Researcher: A loop tryptophan stands out in this site on ycf35, an uncharacterized protein from Guillardia theta. The binder is an antibody Fv.

Target: MSHFSKIKTALKDLDLLKQSLNDLAIKWYVKDNIVKGYKDQITFANIVIPQNNNYDIGFVWNGVEYQLVADLQFWQQPWSVEFFLNKLTQRYAYNSILKMANDTGFHPVNETVKENGLIKLTLQRWRP

Starting design: VH: QVQLQESGPGLVKPSETLSLTCTVSGFSIRDSEIHWVRQAPGKGLEWLGVIQNPGYTNYNTPFTSRLTISVDTSKNQFSLKLSSVTAADTAVYYCARSRGVRPEHWGQGTLVTVSS VL: EIVLTQSPDFQSVTPKEKVTITCRASQSLNYPLHWYQQKPDQSPKLLIKHIVIRESGIPSRFSGSGSGTDFTLTINSLEAEDAATYYCQQTRSFPRTFGQGTKLEIK

Backbone model:
Amino acid sequence: MSHFSKIKTALKDLDLLKQSLNDLAIKWYVKDNIVKGYKDQITFANIVIPQNNNYDIGFVWNGVEYQLVADLQFWQQPWSVEFFLNKLTQRYAYNSILKMANDTGFHPVNETVKENGLIKLTLQRWRP
Amino acid sequence: QVQLQESGPGLVKPSETLSLTCTVSGFSIRDSEIHWVRQAPGKGLEWLGVIQNPGYTNYNTPFTSRLTISVDTSKNQFSLKLSSVTAADTAVYYCARSRGVRPEHWGQGTLVTVSS
Amino acid sequence: EIVLTQSPDFQSVTPKEKVTITCRASQSLNYPLHWYQQKPDQSPKLLIKHIVIRESGIPSRFSGSGSGTDFTLTINSLEAEDAATYYCQQTRSFPRTFGQGTKLEIK
């Protein structure tokens, strides 16, 4: 059994995932698609988030969604794992709504950011 | 009431490090990004970088080797350090808050002059 | 890097006229294009976010439009207080970039 933890997400679109990481200023790359774990364990990942300790974080497609894959004892991100995923999921949901609106003829007409960080986005179908 | 206030020395000598502080109130720094933007006299706005509290940063390309943006959460303060300054770094420096990706609330700005 | 080019650089305008300012992006944008107003000796102020959404407290005479690479800020009935420099900004990618600015002066 590897030391990697695999955490379920709802992240299904690679381009939206990339854009959401960009929005959060989280650096990522696609290079050889290899993530290292404890004792030089290796797994493949569709996206790699590098860490200074060389125990990188990956997102891996499992046939349904992109799972976060990491050796959590070497987690060095500024955010806890839970907060990291909550922020990423919020940004992903926001970008997904904007993409859907663009694809289906809706336009954003209002955006409110609440004190707890929740974003309310109101869309309107374009009408002549 | 969201407030941001830039502070620091108004005069910096060439080759030294410019250091500025942005003191914030009226919002949670946990849920906000702080941008630094500067404006040379008579010129347009130049985006320098952003920090997501507590530490994701992204810097504009020309500044990656000279710029550091940081946060001290216990003091509600963000800092900018720009090393090896020249006269070209003379500008008004702004900090600005965003809750998303765009600056929404701006400080009043502070002029920094680089001169001997 | 996405370059934003505004037009015109400067415009002398008469009160009550309709004014348009354009912003052209070097790459296609979706919605992350925003407009700021900066009055003389003041900080920038967010006017419009995501091309079309007015920020709270912004008068209805300000509107935004556009898609792809071409965007427009419109002031439908200019008031004297609207004399300022206007900037577009994109947040589609890093680095965030501003247009060079459009200065409006009252005749």

Modeller: Every structure here is computed, and every effect comes from comparing predicted interfaces, with nothing measured. Numbering is sequential along each chain. Binder residues carry VH or VL; all others are the target's.

Researcher: Trial 1 is VH Y56L/R99Y. In CDR-H2, VH Y56 lies against A25, I26, Q77, P78 and W79 and hydrogen-bonds to Q77. In CDR-H3, VH R99 touches V113 and bonds to its backbone. Is affinity enhanced over the start?

Modeller: No, predicted affinity is greatly diminished. The variant has no reliable placement, so there are no contacts to inspect. Losing such a well-connected tyrosine is a plausible cause, but either mutation could be responsible.

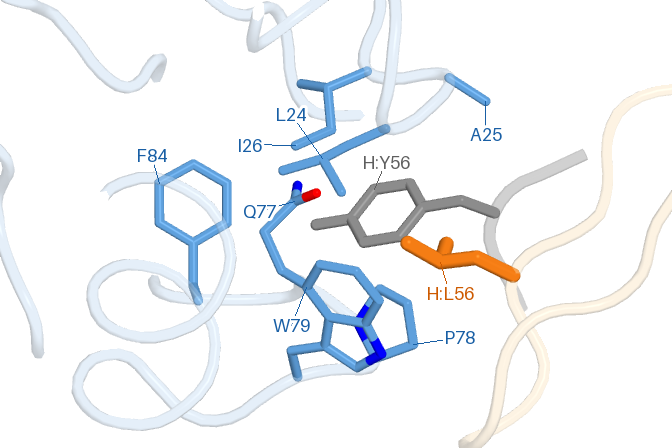
VH Y56L near target A25, I26, Q77, P78 and W79, with the old side chain gray, the new one orange and target residues blue. Dashes in these pictures mark polar contacts in a single prediction; the text goes by what most predictions agree on, which may be fewer bonds.

Researcher: VH P54, in CDR-H2, rests on P78 and W79. What happens to binding if we go with VH P54W?

Modeller: It is predicted to get slightly weaker. The tryptophan adds I57, W75, Q77 and F84, but the binder shifts, and VH Y56 loses I26, P78 and its Q77 hydrogen bond. The new ring bonds to Q77 itself, apparently competing with the tyrosine.

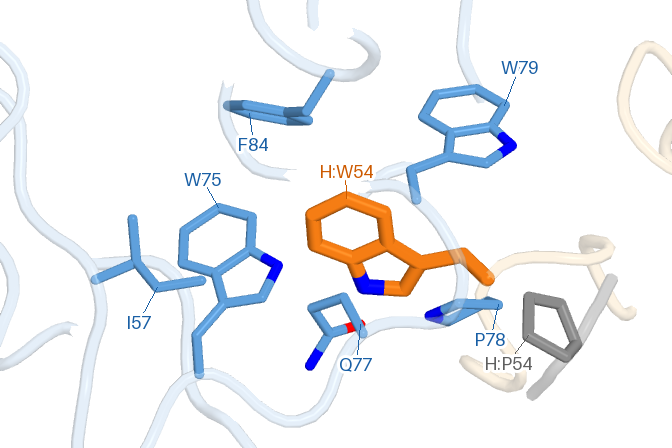
VH P54W near target I57, W75, Q77, P78, W79 and F84, with the old binder laid onto the new pose.

Researcher: In CDR-L1, VL Y31 contacts L98, N102 and P108 and bonds to the F106 backbone. VL R54, in CDR-L2, has no stable contact. What happens in the VL Y31L/R54L variant?

Modeller: Predicted binding stays put. VL L31 keeps only L98, and VL L54 grazes V109. Contacts gained elsewhere, such as VL P32 with Q19, may offset the losses.

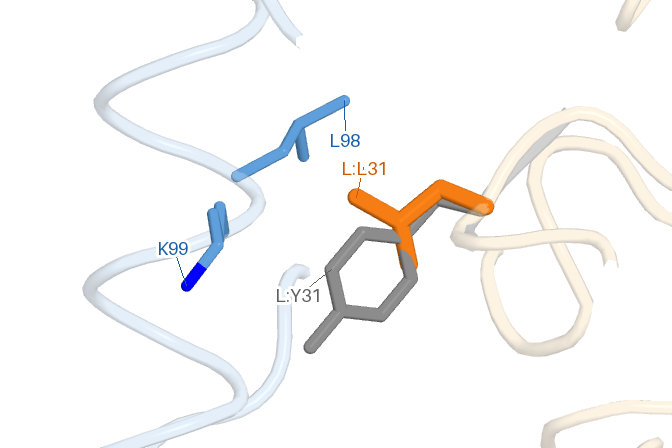
VL Y31L near target L98 and K99, with the old binder laid onto the new pose.

Researcher: VH Q52 touches L24, the VH N53 backbone bonds to W79, and VL I53 lies along strand residues P108, V109 and N110. Does VH Q52S/N53G with VL I53L make a better or a worse binder?

Modeller: Neither; the prediction stays comparable. VH S52 only brushes L24, VH G53 loses the bond, and VL L53 covers V109 to E111. Leucine seems able to lie along the strand much as isoleucine does.

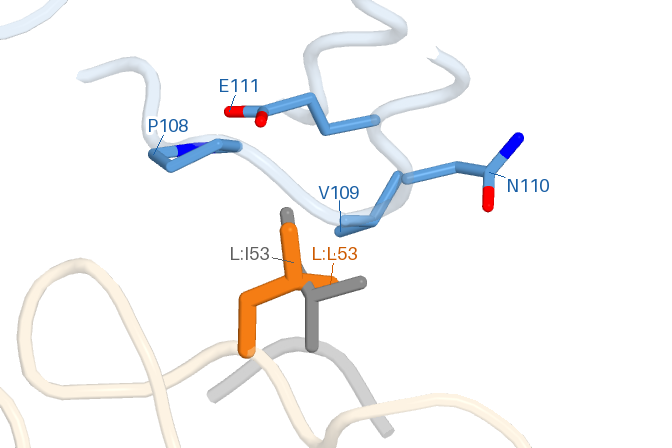
VL I53L beside target P108, V109, N110 and E111.

Researcher: VH P54A trims the proline that meets P78 and W79. Does it show enhanced affinity over the running best?

Modeller: No, comparable in the prediction. Alanine still touches W79, which suggests that a small side chain suffices and the proline ring is dispensable.

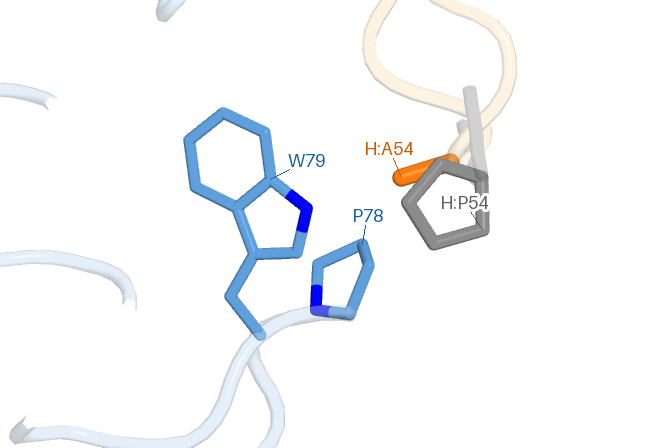
VH P54A beside target P78 and W79.

Researcher: What if we go with VH R99Q, replacing the arginine that touches V113 and bonds to its backbone?

Modeller: Modelled binding is roughly unchanged. Glutamine still lies against V113 without the hydrogen bond, so neither that bond nor the positive charge appears essential here.

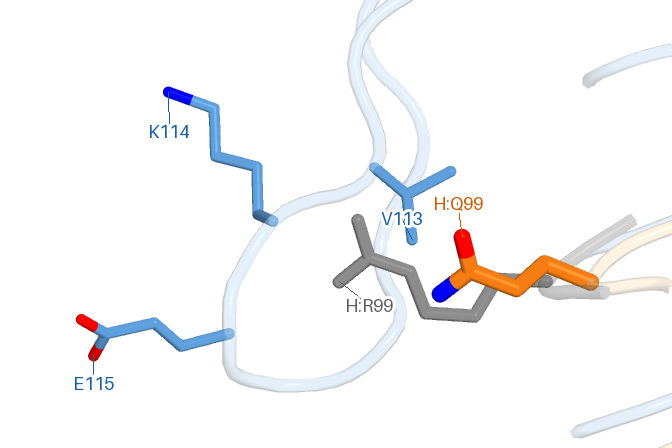
VH R99Q near target V113, K114 and E115.

Researcher: Back in CDR-H2, VH G55 skims P78. What happens in the VH G55M variant?

Modeller: Predicted binding stays level, so the start remains the running best. Methionine settles against P78 while VH P54 loses W79, probably trading one nonpolar contact for another.

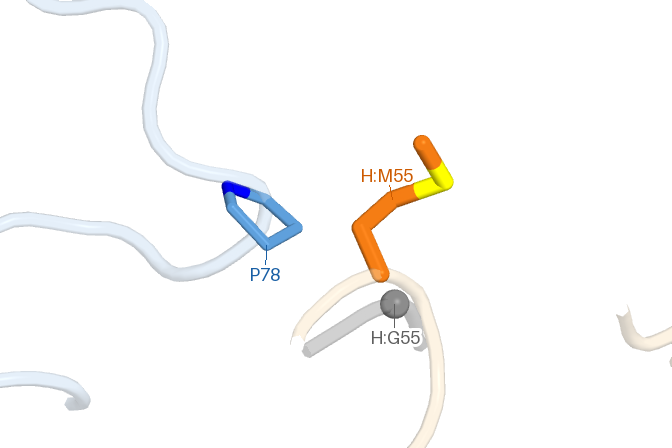
VH G55M beside target P78.

Researcher: VH T57 grazes A25 and K27, VH N58 grazes A25, and VL P32 in CDR-L1 has no lasting contact. Does VH T57S/N58Q with VL P32Y make a better or a worse binder?

Modeller: A far better one, by prediction, and it becomes the running best. VL Y32 lies against the helical residues Q19, N95 and L98 and hydrogen-bonds to N95. VH Q58 sits more firmly on A25, which VH S57 only brushes, and VL R92 gains a salt bridge to D15. Tyrosine offers a ring for the leucine and a hydroxyl for polar neighbours, so it may be the main contributor, though no variant isolates it.

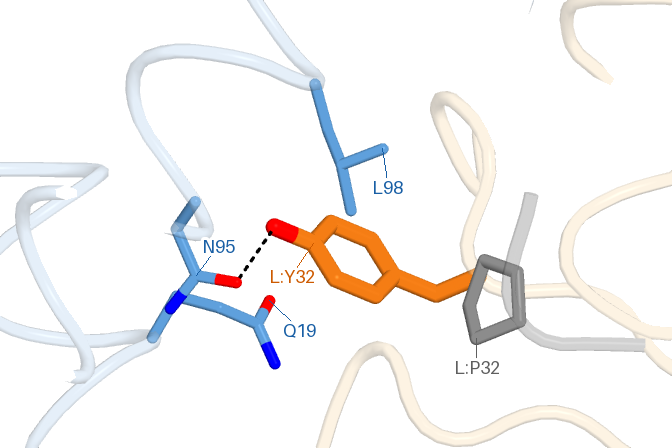
VL P32Y among target Q19, N95 and L98.

Researcher: In that design, VL H50 in CDR-L2 touches Y94 and L98 and hydrogen-bonds to Y94. Does VL H50W enhance affinity?

Modeller: No, predicted affinity is slightly diminished. Tryptophan keeps those contacts and adds a bond to E111, but VL Y32 loses its packing against N95, VL K49 its packing against E111, and VL R92 its salt bridge. The larger ring may unsettle the surrounding fit.

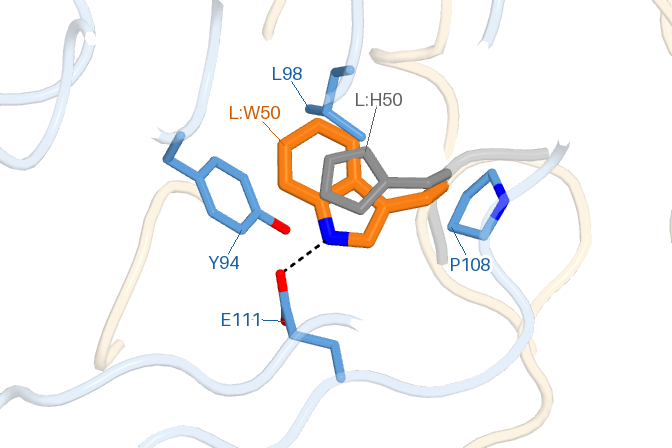
VL H50W near target Y94, L98, P108 and E111.

Researcher: VH N53 now has no stable contact, VH R102 in CDR-H3 forms a salt bridge with E111, and VL Y31 meets L98, K99 and N102. What happens if we combine VH N53G/R102Y with VL Y31R?

Modeller: Nothing really; computed binding is about the same. VH G53 stays clear, VH Y102 touches and hydrogen-bonds to E111, and VL R31 moves to P108. The neutral hydrogen bond may partly replace the charge pair.

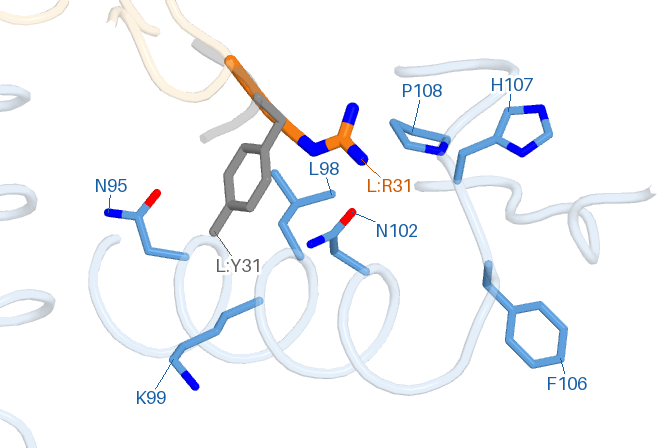
VL Y31R near target L98, K99, N102 and P108.

Researcher: VH Q52 skims D23, L24 and A25, VL Y31 meets L98, K99 and N102, and VL I53 covers P108 to N110. What happens in the variant with VH Q52Y and VL Y31R/I53M?

Modeller: Binding is expected to stay put. VH Y52 reaches L24 and W79, VL R31 retains just N102, and VL M53 extends to E111. The added contacts may balance those given up at VL position 31.

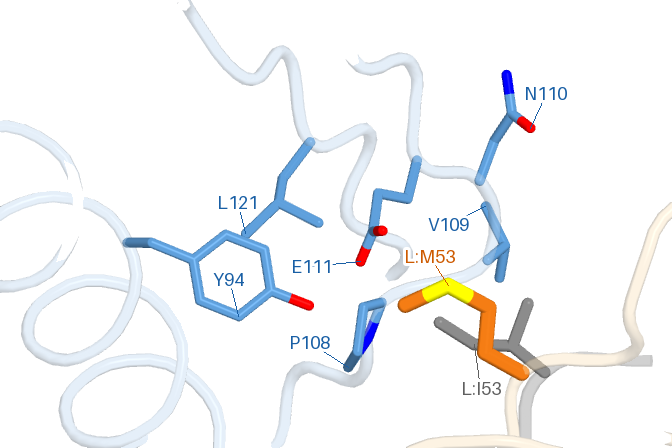
VL I53M along target P108, V109, N110 and E111.

Researcher: VL Y31L alone replaces that same tyrosine on L98, K99 and N102. Is that a better or a worse binder?

Modeller: A slightly better one in the prediction, and it is carried forward. Leucine keeps L98 and N102, and VH E104 no longer sits close to the like-charged E111. A compact nonpolar side chain may suit L98 with VL Y32 alongside. The earlier, neutral trial of this mutation had VL P32 and also included VL R54L, so context may matter.

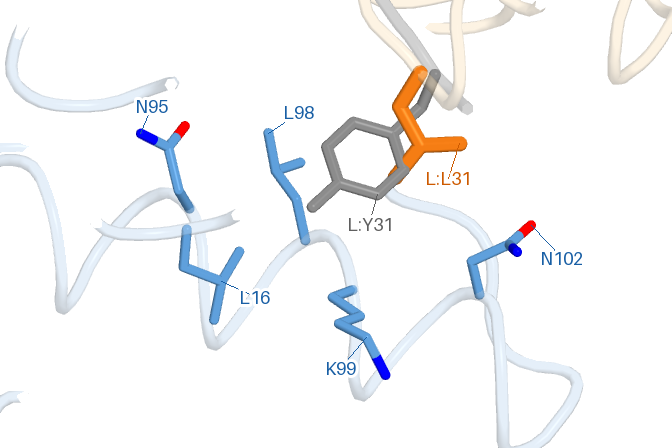
VL Y31L near target N95, L98, K99 and N102.

Researcher: VH G100 in CDR-H3 brushes D23 and R91, and VL N30 in CDR-L1 brushes D15. Does VH G100L with VL N30G show enhanced affinity over the running best?

Modeller: Yes, predicted affinity is enhanced, and both mutations are kept. VH L100 nestles against Y94, E111, V113 and I119, while VL G30 only grazes N102. Nearby, VH R99 gains a bond to the K114 backbone and VH R102 pairs with E111. Filling a largely nonpolar patch where glycine offers no side chain is the likely reason, although the two mutations are not tested separately.

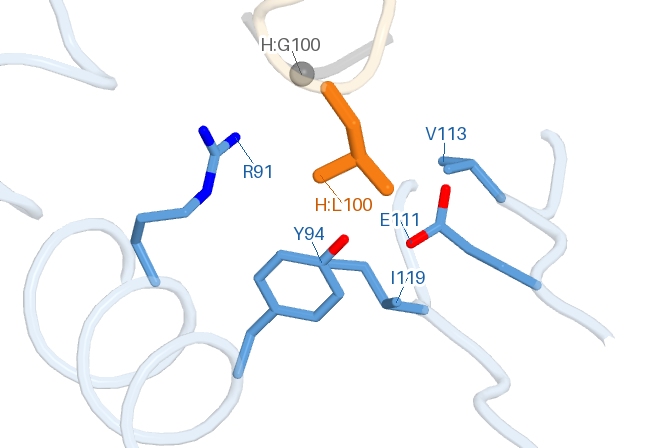
VH G100L among target R91, Y94, E111, V113 and I119.

Researcher: What if we go with VH L100I, changing the branching of the residue on Y94, E111, V113 and I119?

Modeller: Modelled binding hardly changes, and leucine stays. Isoleucine keeps all of those partners except E111, which suggests that the patch accepts either aliphatic shape.

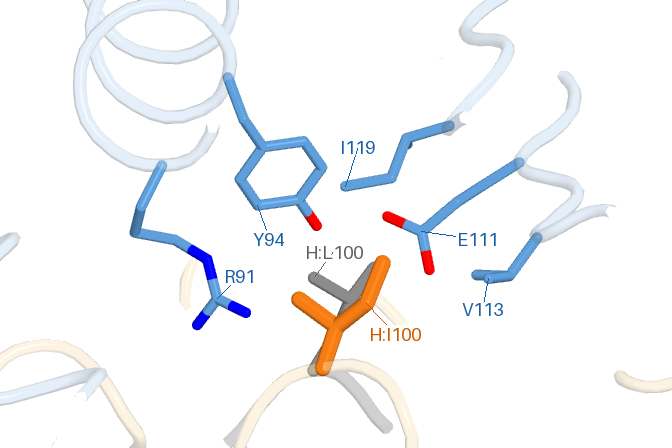
VH L100I among target Y94, E111, V113 and I119.

Researcher: In CDR-L3, VL F94 rests against N22. What happens in the VL F94Y variant?

Modeller: Predicted binding goes down. Tyrosine keeps N22, bonds to its backbone and adds A25, so the local contacts do not explain the drop. Further off, VH Y56 loses its packing against Q77 and F84, and VL H50 loses P108. Accommodating the hydroxyl may cost fit elsewhere.

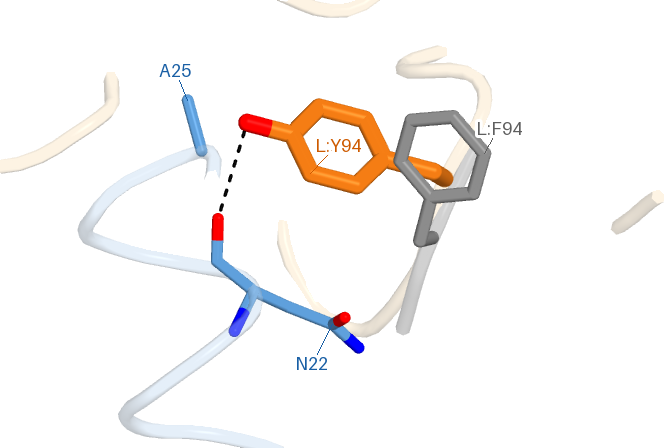
VL F94Y beside target N22 and A25.

Researcher: VH L100Y puts a ring where leucine meets Y94, E111, V113 and I119. Does it give a better or a worse binder?

Modeller: A worse one, by prediction. Tyrosine touches R91 and I119 and bonds to the G117 backbone, but gives up Y94, E111 and V113. It seems too long or too flat for the space that both leucine and isoleucine fit.

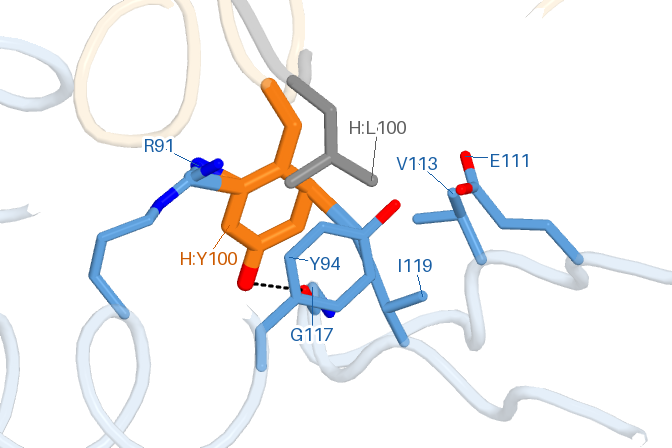
VH L100Y near target R91, Y94, V113, G117 and I119.

Researcher: VH R99 touches V113 and bonds to the K114 backbone, VH R102 pairs with E111, and VL L31 contacts L98, N102 and P108. Does VH R99Y/R102Y with VL L31T enhance affinity?

Modeller: No, predicted affinity is diminished. VH Y99 keeps V113 and bonds through its backbone to R91, VH Y102 hydrogen-bonds to E111, and VL T31 holds only N102. VH L100 also loses Y94, and VL Y32 loses L98. Thinner nonpolar packing may be the cause, but no single mutation can be blamed.

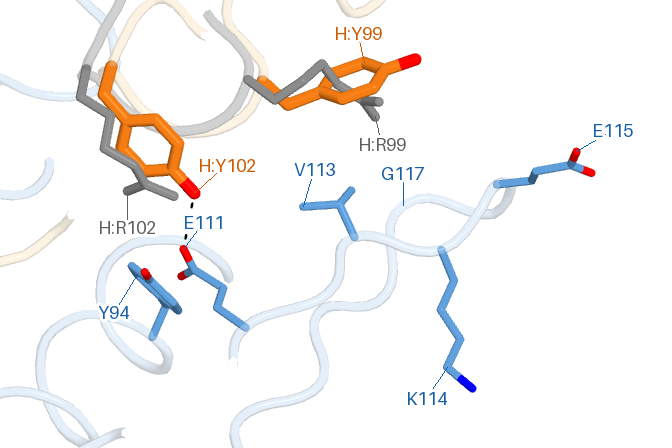
VH R99Y/R102Y near target Y94, E111, V113 and K114.

Researcher: Which design comes out best overall?

Modeller: The one carrying VH T57S/N58Q/G100L and VL N30G/Y31L/P32Y. It is predicted to bind far better than the start, with a confidently modelled interface.

Final design: VH: QVQLQESGPGLVKPSETLSLTCTVSGFSIRDSEIHWVRQAPGKGLEWLGVIQNPGYSQYNTPFTSRLTISVDTSKNQFSLKLSSVTAADTAVYYCARSRLVRPEHWGQGTLVTVSS VL: EIVLTQSPDFQSVTPKEKVTITCRASQSLGLYLHWYQQKPDQSPKLLIKHIVIRESGIPSRFSGSGSGTDFTLTINSLEAEDAATYYCQQTRSFPRTFGQGTKLEIK

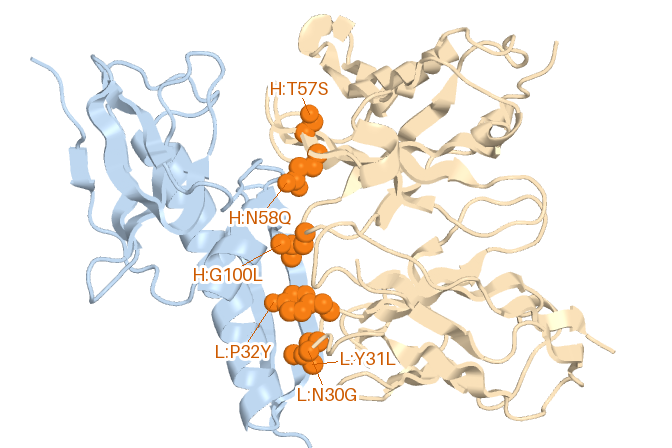
The whole final complex, with the target pale blue, the binder pale orange and side chains that differ from the start as orange spheres.

Researcher: What does this target want from a binder?

Modeller: The predictions favor covering three patches. Tyrosine at VH 56 spans A25, I26 and the W79 loop, bonding to Q77. Tyrosine at VL 32, with leucine beside it at VL 31, covers the helical surface around L98 and bonds to N95. Leucine or isoleucine at VH 100 fills the space between Y94, V113 and I119. The case for the two tyrosines rests on contacts and combined mutations, so it is less direct.

Around these, the predictions favor a small residue at VH 54, histidine at VL 50 and phenylalanine at VL 94. They accept several aliphatic side chains at VL 53, and either a salt bridge or a hydrogen bond from VH 102 to E111. They disfavor tryptophan at VH 54 or VL 50 slightly, and tyrosine at VH 100 or VL 94 more clearly, and both combinations containing VH R99Y fare poorly. Extra bulk or a new hydrogen bond does not appear to pay when it displaces packing that is already in place.